# Designing a minibinder for a Gordonia antitoxin domain protein

A phenylalanine juts from a helix of our target, an antitoxin Xre/MbcA/ParS-like toxin-binding domain-containing protein from Gordonia. Everything said here about binding comes from computed structures and computed outcomes, with nothing measured.

The target sequence: MEGNSFQQAVTASPATMTFTIVDVLSIDTAAAAVGVSDPRTLRNWATGNQNLRQRALVRLTVVFQIVQELQSVLSDLQVRQWFTTINPTLNYRSVLRVLDEDPIEMTAPQLLRYATEFAAQVQAGTAAVRAGDQTIGR

The starting 75-residue minibinder: SDERVRRFVENLERFARGEIPPEDILKEFFSLIDDSGGDAAAVVEELNEEAAESPNAEALLSQIARLAKFGDRRQ

Predicted starting complex, target first:
Amino acid sequence: MEGNSFQQAVTASPATMTFTIVDVLSIDTAAAAVGVSDPRTLRNWATGNQNLRQRALVRLTVVFQIVQELQSVLSDLQVRQWFTTINPTLNYRSVLRVLDEDPIEMTAPQLLRYATEFAAQVQAGTAAVRAGDQTIGR
Amino acid sequence: SDERVRRFVENLERFARGEIPPEDILKEFFSLIDDSGGDAAAVVEELNEEAAESPNAEALLSQIARLAKFGDRRQ
């Protein structure tokens, strides 16, 4: 029903979002993605022990949405690599670098669109391969 | 401490079934780490040893690996 990553982020708690991104990205990449230097901050978020300031909540939500979108077509390791690898589409910056250097209000729509388009391209490539397969279900 | 590890693994089975929210299982996990003096690696090894004796070992080891990602490897 609501498998859309955007809709999931609207209903997810900060604790659930934090658990998810750490599960997928591992703690070091998740911390870098949300802009925290101390993993204990993510532990507090994931246990509900600390209210997040608005800026942190916005960035966490963006990262969570990206992770949810990419998980549909990528492995956890590939999602982590998507965040860390220097990317020609981003003018040879990584997604992590873009999150740190650019205002989240400007970068969030661009990164979310990029992730959605990337996922669609992967899905289209998978569908094209399956359509060319002569395996017939009877 | 062995009893606490066994109880945690029992709760981990409930977490795997969706009966315990992530917040609660993580609080228990961090409590074990705190009681060990912050040695997350030692706690994870104890949990793996206990879980390996369970009929559901593979699933429990997988869940321990997910929780272990919250351990500070730099401690």

That ring is the target's Phe19, and the binder's Phe15, Pro22, Leu26, Arg66, Leu67 and Phe70 all start against it. The binder's second helix also covers the target's Ala15, Arg43, Ala46 and Thr47, while its fourth offers Arg66 and Lys69 to the target's Asp23. Each round makes swaps in the baseline, the best binder so far.

1. True or false: Asn48Ser/Gly71Val would outperform the starting design? True, by prediction, and it becomes the baseline. Position 48 has no steady target contact either way, and Val71 loses the glycine's faint touch on the target's Arg43, which the binder's Phe70 now leans against. Valine may steady the fourth helix better than flexible glycine, but the contacts explain little.

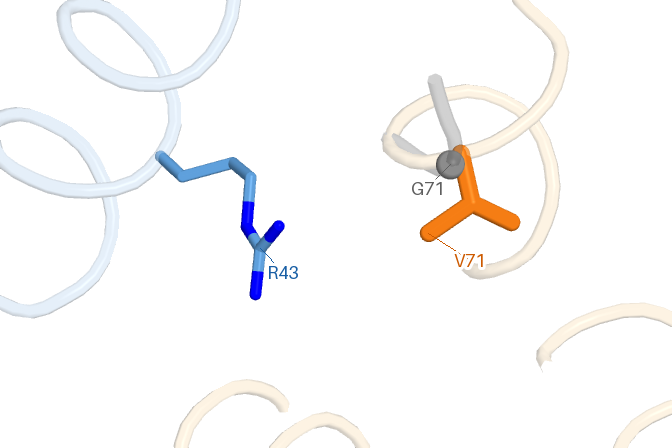
Gly71Val near the target's Arg43, with the old side chain gray, the new one orange and target residues blue. In every panel, a dashed line is a polar contact in that particular model; the description keeps to bonds found in a majority of the models.

2. With Gln63Arg/Leu67Phe, would the complex be more or less stable? Much less stable, in the model. Arg63 gains a salt bridge to the target's Asp23, and Phe67 meets the target's Phe19 as leucine did. However, the binder's Leu26 and Arg66 both lose that ring, suggesting that the new residues disturb the packing around it.

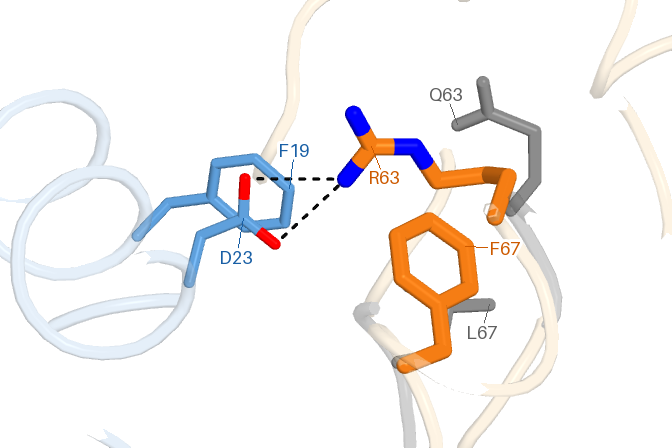
Gln63Arg and Leu67Phe beside the target's Phe19 and Asp23.

3. What should we expect Arg66Val/Arg74Phe to do to binding? Probably weaken it greatly, and no reliable complex emerges. Arg66 lay against the target's Phe19 and formed a salt bridge with its Asp23, a pairing that short, uncharged valine cannot make. That is the likelier cause, since the binder's loop residue Arg74 had no steady contact.

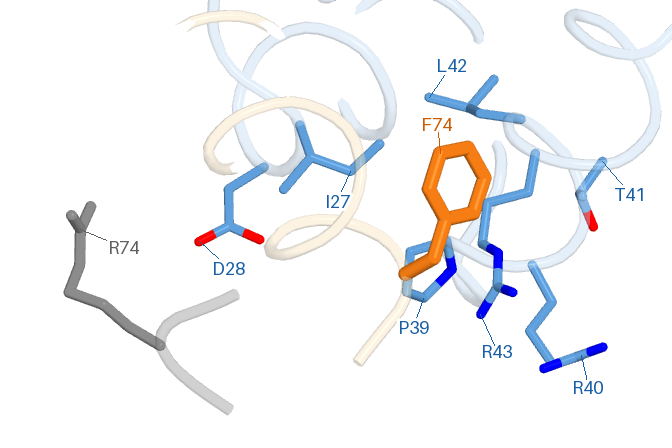
Arg74Phe overlaid on the baseline's pose, near the target's Ile27, Asp28 and Pro39 through Arg43.

4. True or false: Pro22Ile/Lys27Arg/Phe70Gln would beat the baseline? False, it is predicted to fall far short, with no trustworthy placement. Pro22 touched the target's Phe19, and Lys27 its Thr47. Phe70 sat among the target's Phe19, Val22, Arg43 and Ala46, so polar glutamine may leave that largely greasy patch poorly covered in this design.

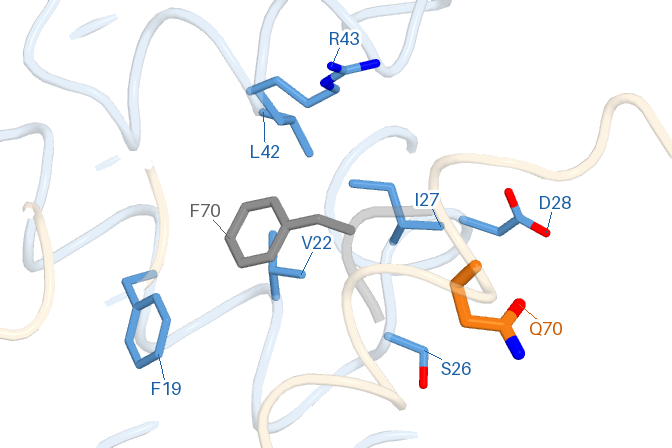
Phe70Gln overlaid on the baseline's pose, among target residues including Phe19, Val22 and Arg43.

5. Would Phe30Tyr/Phe70Met make the complex more or less stable? Far less stable, as computed. Tyr30 keeps the old contacts with the target's Arg43 and Thr47, but Met70 holds only its Phe19 and Val22, giving up Arg43 and Ala46. The binder's Asp72 also comes near the target's Asp38, so repulsion may add to the thinner packing.

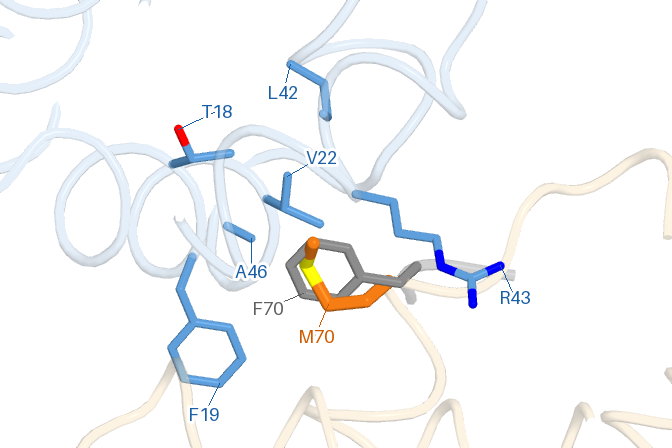
Phe70Met with the target's Phe19, Val22, Arg43, Ala46 and their neighbors.

6. What is Leu26Ile/Phe30Ala/Arg74Tyr likely to do to affinity? The prediction is a steep drop, with no dependable docking. Leu26 spanned the target's Phe19 and Ala46, and Phe30 covered its Arg43 and Thr47, while Arg74 had no steady partner. Removing the ring and reshaping the leucine plausibly undermines the second helix's grip.

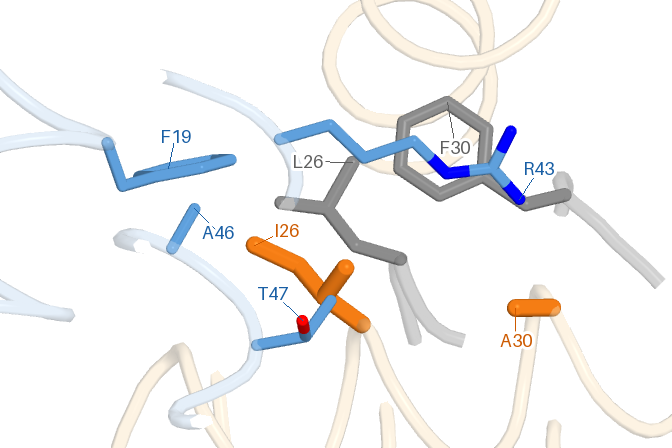
Leu26Ile and Phe30Ala facing the target's Phe19, Arg43, Ala46 and Thr47.

7. True or false: Lys27Ile/Phe30Arg would bind better than the baseline? False, it is expected to do far worse, and its position on the target is uncertain. Both original residues rested on the target's Thr47. Arg30 would also bring a positive charge toward the target's Arg43, probably a poor substitute for a neutral ring.

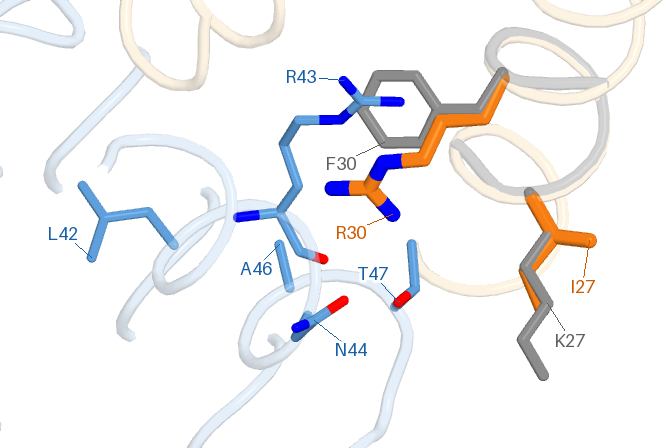
Lys27Ile and Phe30Arg overlaid on the baseline's pose, near the target's Arg43, Ala46 and Thr47.

8. With Pro22Ile/Leu67Phe, is the complex more or less stable? More stable, in the model, and both swaps carry forward. Ile22 and Phe67 keep contact with the target's Phe19 while the binder's Phe15 and Leu26 leave it, and Phe70 now reaches the target's Leu42. Larger hydrophobic groups may enclose the ring better. Phe67 also appeared in round 2, so its partners evidently matter.

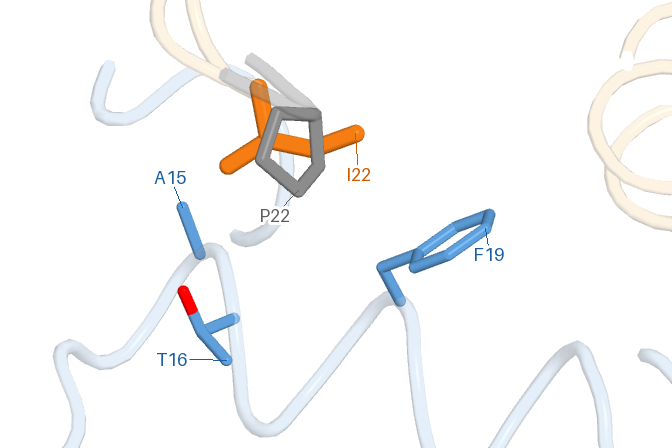
Pro22Ile beside the target's Ala15, Thr16 and Phe19.

9. How would Arg66Leu/Phe70Trp/Arg74Asn affect binding? It is predicted to weaken it severely, leaving no credible arrangement. Leucine cannot keep Arg66's salt bridge to the target's Asp23, and tryptophan may be too bulky for Phe70's niche between the target's Phe19 and Leu42. Arg74 only grazed the target's Ser26.

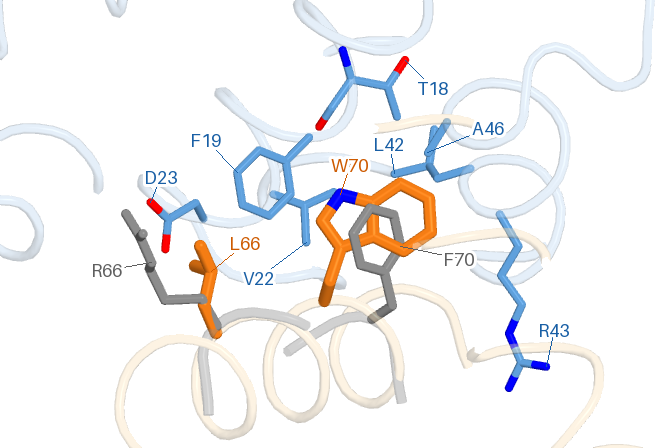
Arg66Leu and Phe70Trp overlaid on the baseline's pose, near the target's Phe19, Asp23 and Leu42.

10. True or false: Ile22Ala/Ala57Pro would outperform the baseline? False, it is computed to trail far behind. Ala22 still touches the target's Phe19, but with less surface, and the binder loses Phe70's contact with target Leu42 and Asp34's salt bridge to target Arg43. Position 57 has no steady contact, though proline could distort the fourth helix.

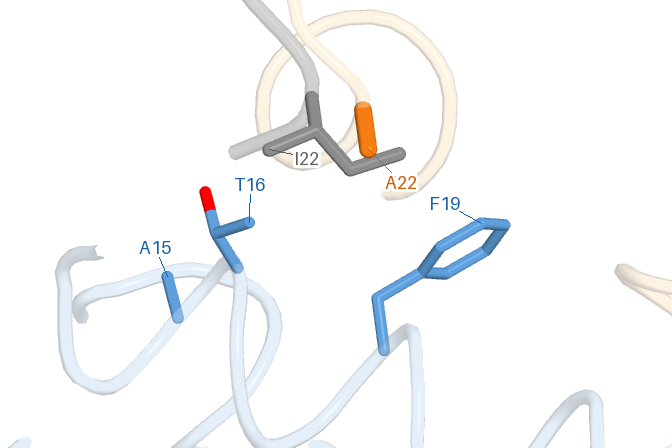
Ile22Ala next to the target's Ala15, Thr16 and Phe19.

11. Would Lys27Arg/Gln63Arg/Phe70Gln leave the complex more or less stable? More stable, by prediction, giving a new baseline with a shifted pose. Arg27 adds a hydrogen bond to the backbone of the target's Thr47, and Arg63 engages its Phe19 and Asp23. Gln70 leaves the old hydrophobic niche to hydrogen-bond with the backbone of the target's Ile27. The binder's Leu26 and Ile64 join the group around Phe19. All three swaps appeared in losing variants, in rounds 2 and 4. Glutamine may work here because Phe67, absent in round 4, now covers the target's Val22 and Ala46.

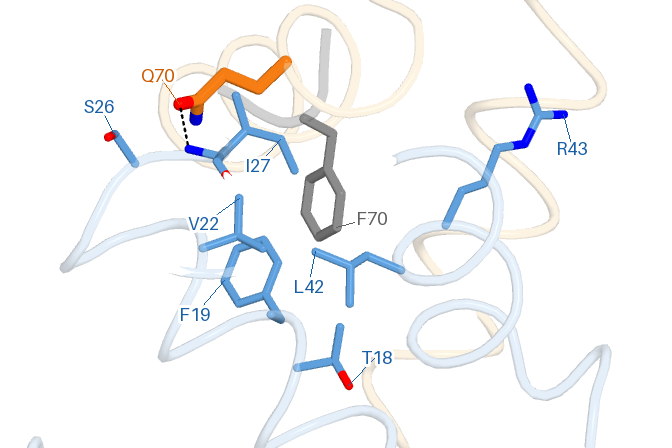
Phe70Gln among target residues including Phe19, Val22, Ser26 and Ile27.

12. What would you expect from Glu23Phe/Val71Ala? Probably weaker binding. Phe23 meets the target's Ala15 and Thr47 just as glutamate did, and Ala71 keeps the contact that valine now has with the target's Arg43. The contacts don't explain the decline.

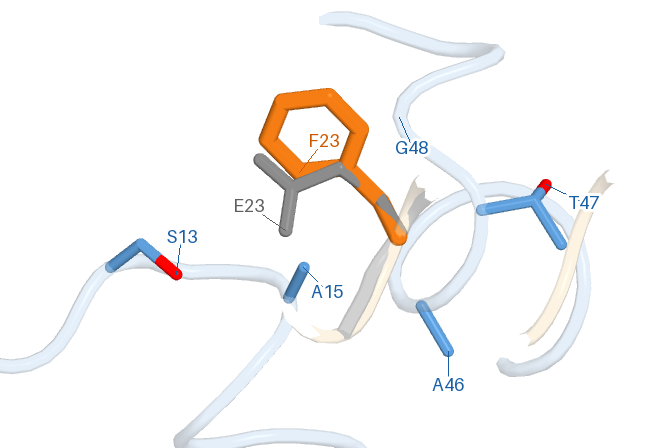
Glu23Phe near the target's Ser13, Ala15 and Thr47.

13. True or false: Arg27Leu/Gln70Leu would improve on the baseline? False, the predicted loss is large, and the binder finds no convincing position. Leucine side chains cannot form the hydrogen bonds that Arg27 and Gln70 made to the backbone of the target's Thr47 and Ile27. This pose probably depends on at least one of those anchors.

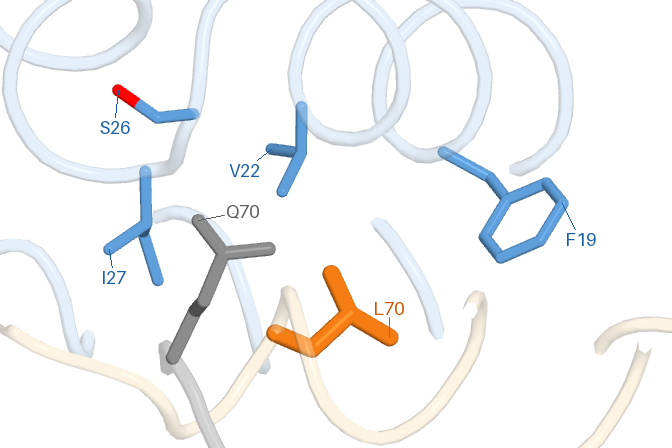
Gln70Leu near the target's Phe19, Val22, Ser26 and Ile27.

14. With Phe67Met/Gln70Phe, does stability rise or fall? It falls in the model, and the pose shifts. Phe70 reclaims its broad niche, but the hydrogen bond to the target's Ile27 goes. Met67 only brushes the target's Phe19, where Phe67 covered Phe19, Val22 and Ala46, and the binder's Arg63 loses its salt bridge. The recovered packing apparently cannot repay those losses.

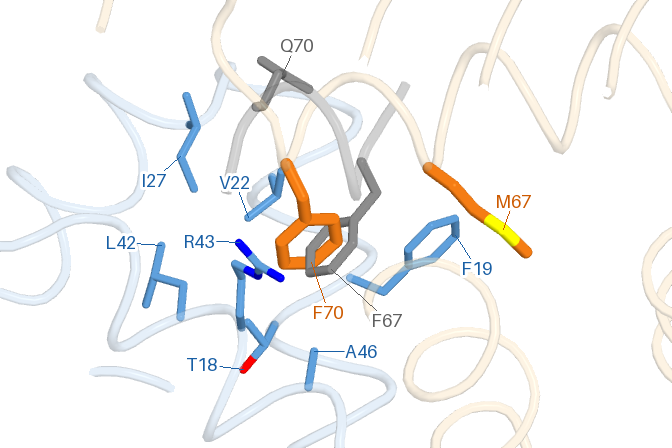
Phe67Met and Gln70Phe with target residues including Phe19, Val22, Ile27 and Ala46.

15. What is Glu23Leu/Phe30Ile/Arg73Asn expected to do to binding? Probably weaken it sharply. Leu23 preserves the contacts with the target's Ala15 and Thr47, but Ile30 lets go of that threonine. In the binder's tail, Asn73 loses arginine's salt bridge to the target's Asp28. Either loss could contribute.

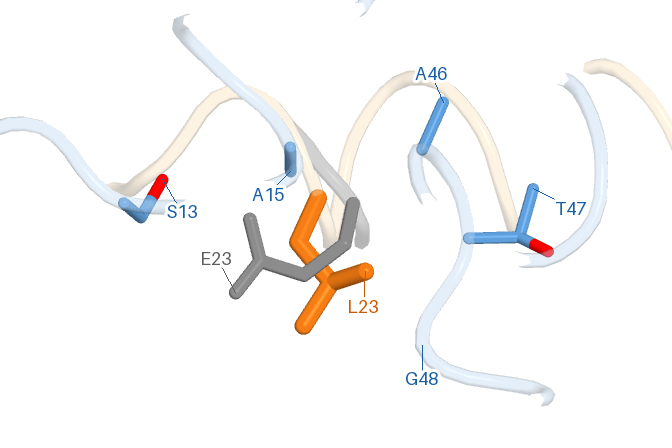
Glu23Leu beside the target's Ser13, Ala15 and Thr47.

16. True or false: Asp34Tyr/Arg63Tyr would outdo the baseline? False, it is predicted to be much worse. Position 34 has no steady target contact before or after. Tyr63 lies against the target's Phe19 and Asp23 but cannot form arginine's salt bridge, which suggests that charge matters here as well as bulk.

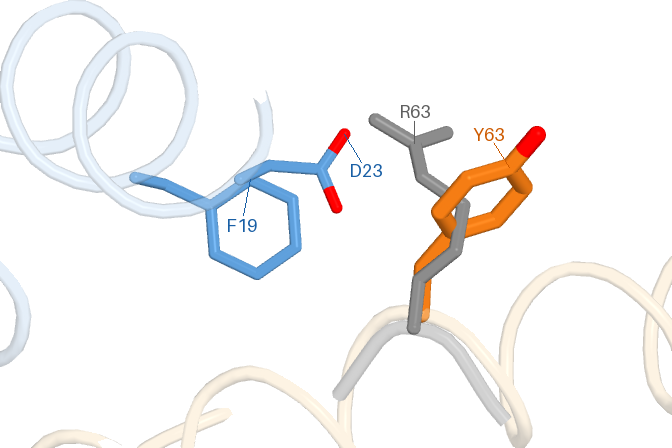
Arg63Tyr against the target's Phe19 and Asp23.

17. Would Leu26Asn/Phe30Tyr make the complex more or less stable? Less stable, as modelled. Asn26 gains a hydrogen bond to the backbone of the target's Ala46 but abandons its Phe19, while Tyr30 keeps the ring's previous contacts. The polar bond seems a poor trade for hydrophobic cover, though the tyrosine may share the blame.

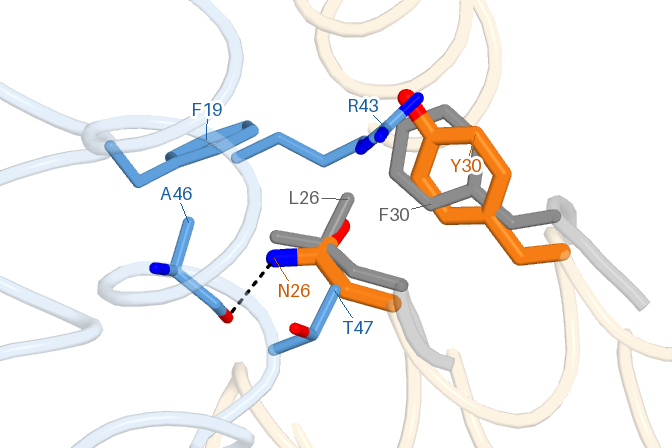
Leu26Asn and Phe30Tyr with the target's Phe19, Arg43, Ala46 and Thr47.

18. What might Phe30Ile/Arg66Glu do to binding strength? The prediction is that it weakens. Ile30 again keeps the target's Arg43 and loses its Thr47. Glu66 gives up both the salt bridge and the backbone hydrogen bond to the target's Asp23, as one would expect when acid faces acid.

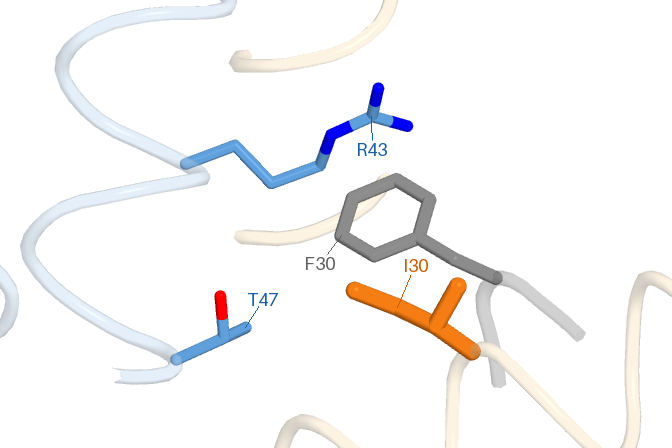
Phe30Ile beside the target's Arg43 and Thr47.

19. True or false: Glu23Asp/Phe30Tyr/Arg63Asp would surpass the baseline? False, it is computed to be far worse. The pose shifts, none of the new residues holds a steady contact, and the binder's Ile22 leaves the target's Phe19. Repulsion between Asp63 and the target's Asp23 is a plausible trigger.

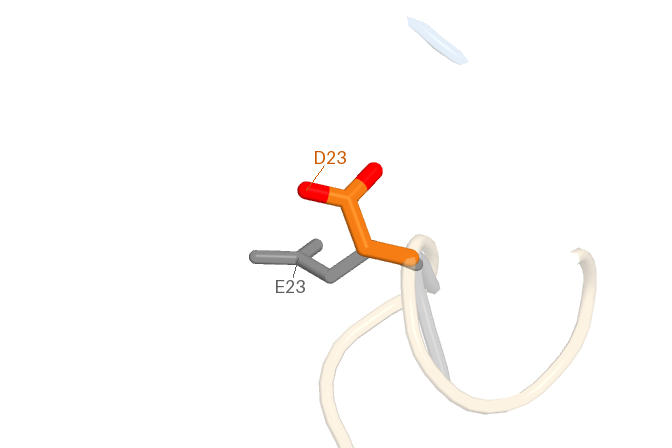
Glu23Asp, with the old binder laid onto the new pose and no target residue close enough to draw.

The best design overall comes from round 11 and carries Pro22Ile/Lys27Arg/Asn48Ser/Gln63Arg/Leu67Phe/Phe70Gln/Gly71Val. It is predicted to bind far better than the start, with a confidently modelled interface.

Its sequence: SDERVRRFVENLERFARGEIPIEDILREFFSLIDDSGGDAAAVVEELSEEAAESPNAEALLSRIARFAKQVDRRQ

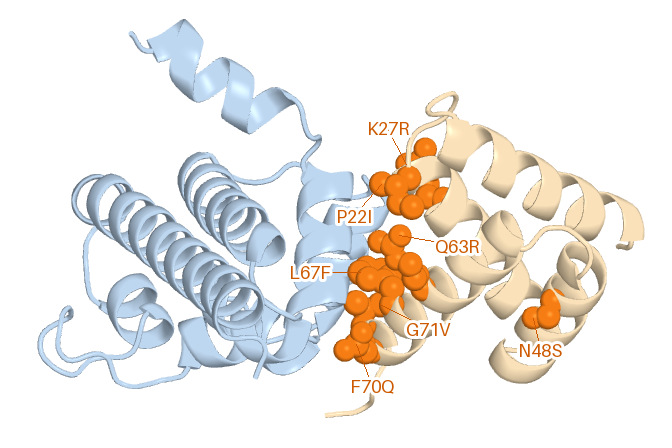
The final complex, with the target pale blue, the binder pale orange and side chains that differ from the start as orange spheres.

So what does this target want? Because swaps always came in groups, individual roles remain inferences. The predictions favor a hydrophobic collar around the target's Phe19, built from the binder's Ile22, Leu26, Ile64 and Phe67. Beside it, the binder's Phe30 covers the target's Arg43 and Thr47, and every variant that replaced it fared worse. The binder's Glu23 rests against the target's Ala15 and Thr47, and no alternative tried there came out ahead.

Around that core, the predictions favor matched charges: the binder's Arg63 and Arg66 for the target's Asp23, Arg73 for its Asp28, and Asp72 for its Arg43. They also favor hydrogen bonds to the target's backbone from Arg27 and Gln70, with glutamine succeeding only alongside Phe67 and Arg63. They disfavor acids facing the target's Asp23, a thinner or more polar collar around its Phe19, and greasy replacements for the backbone anchors.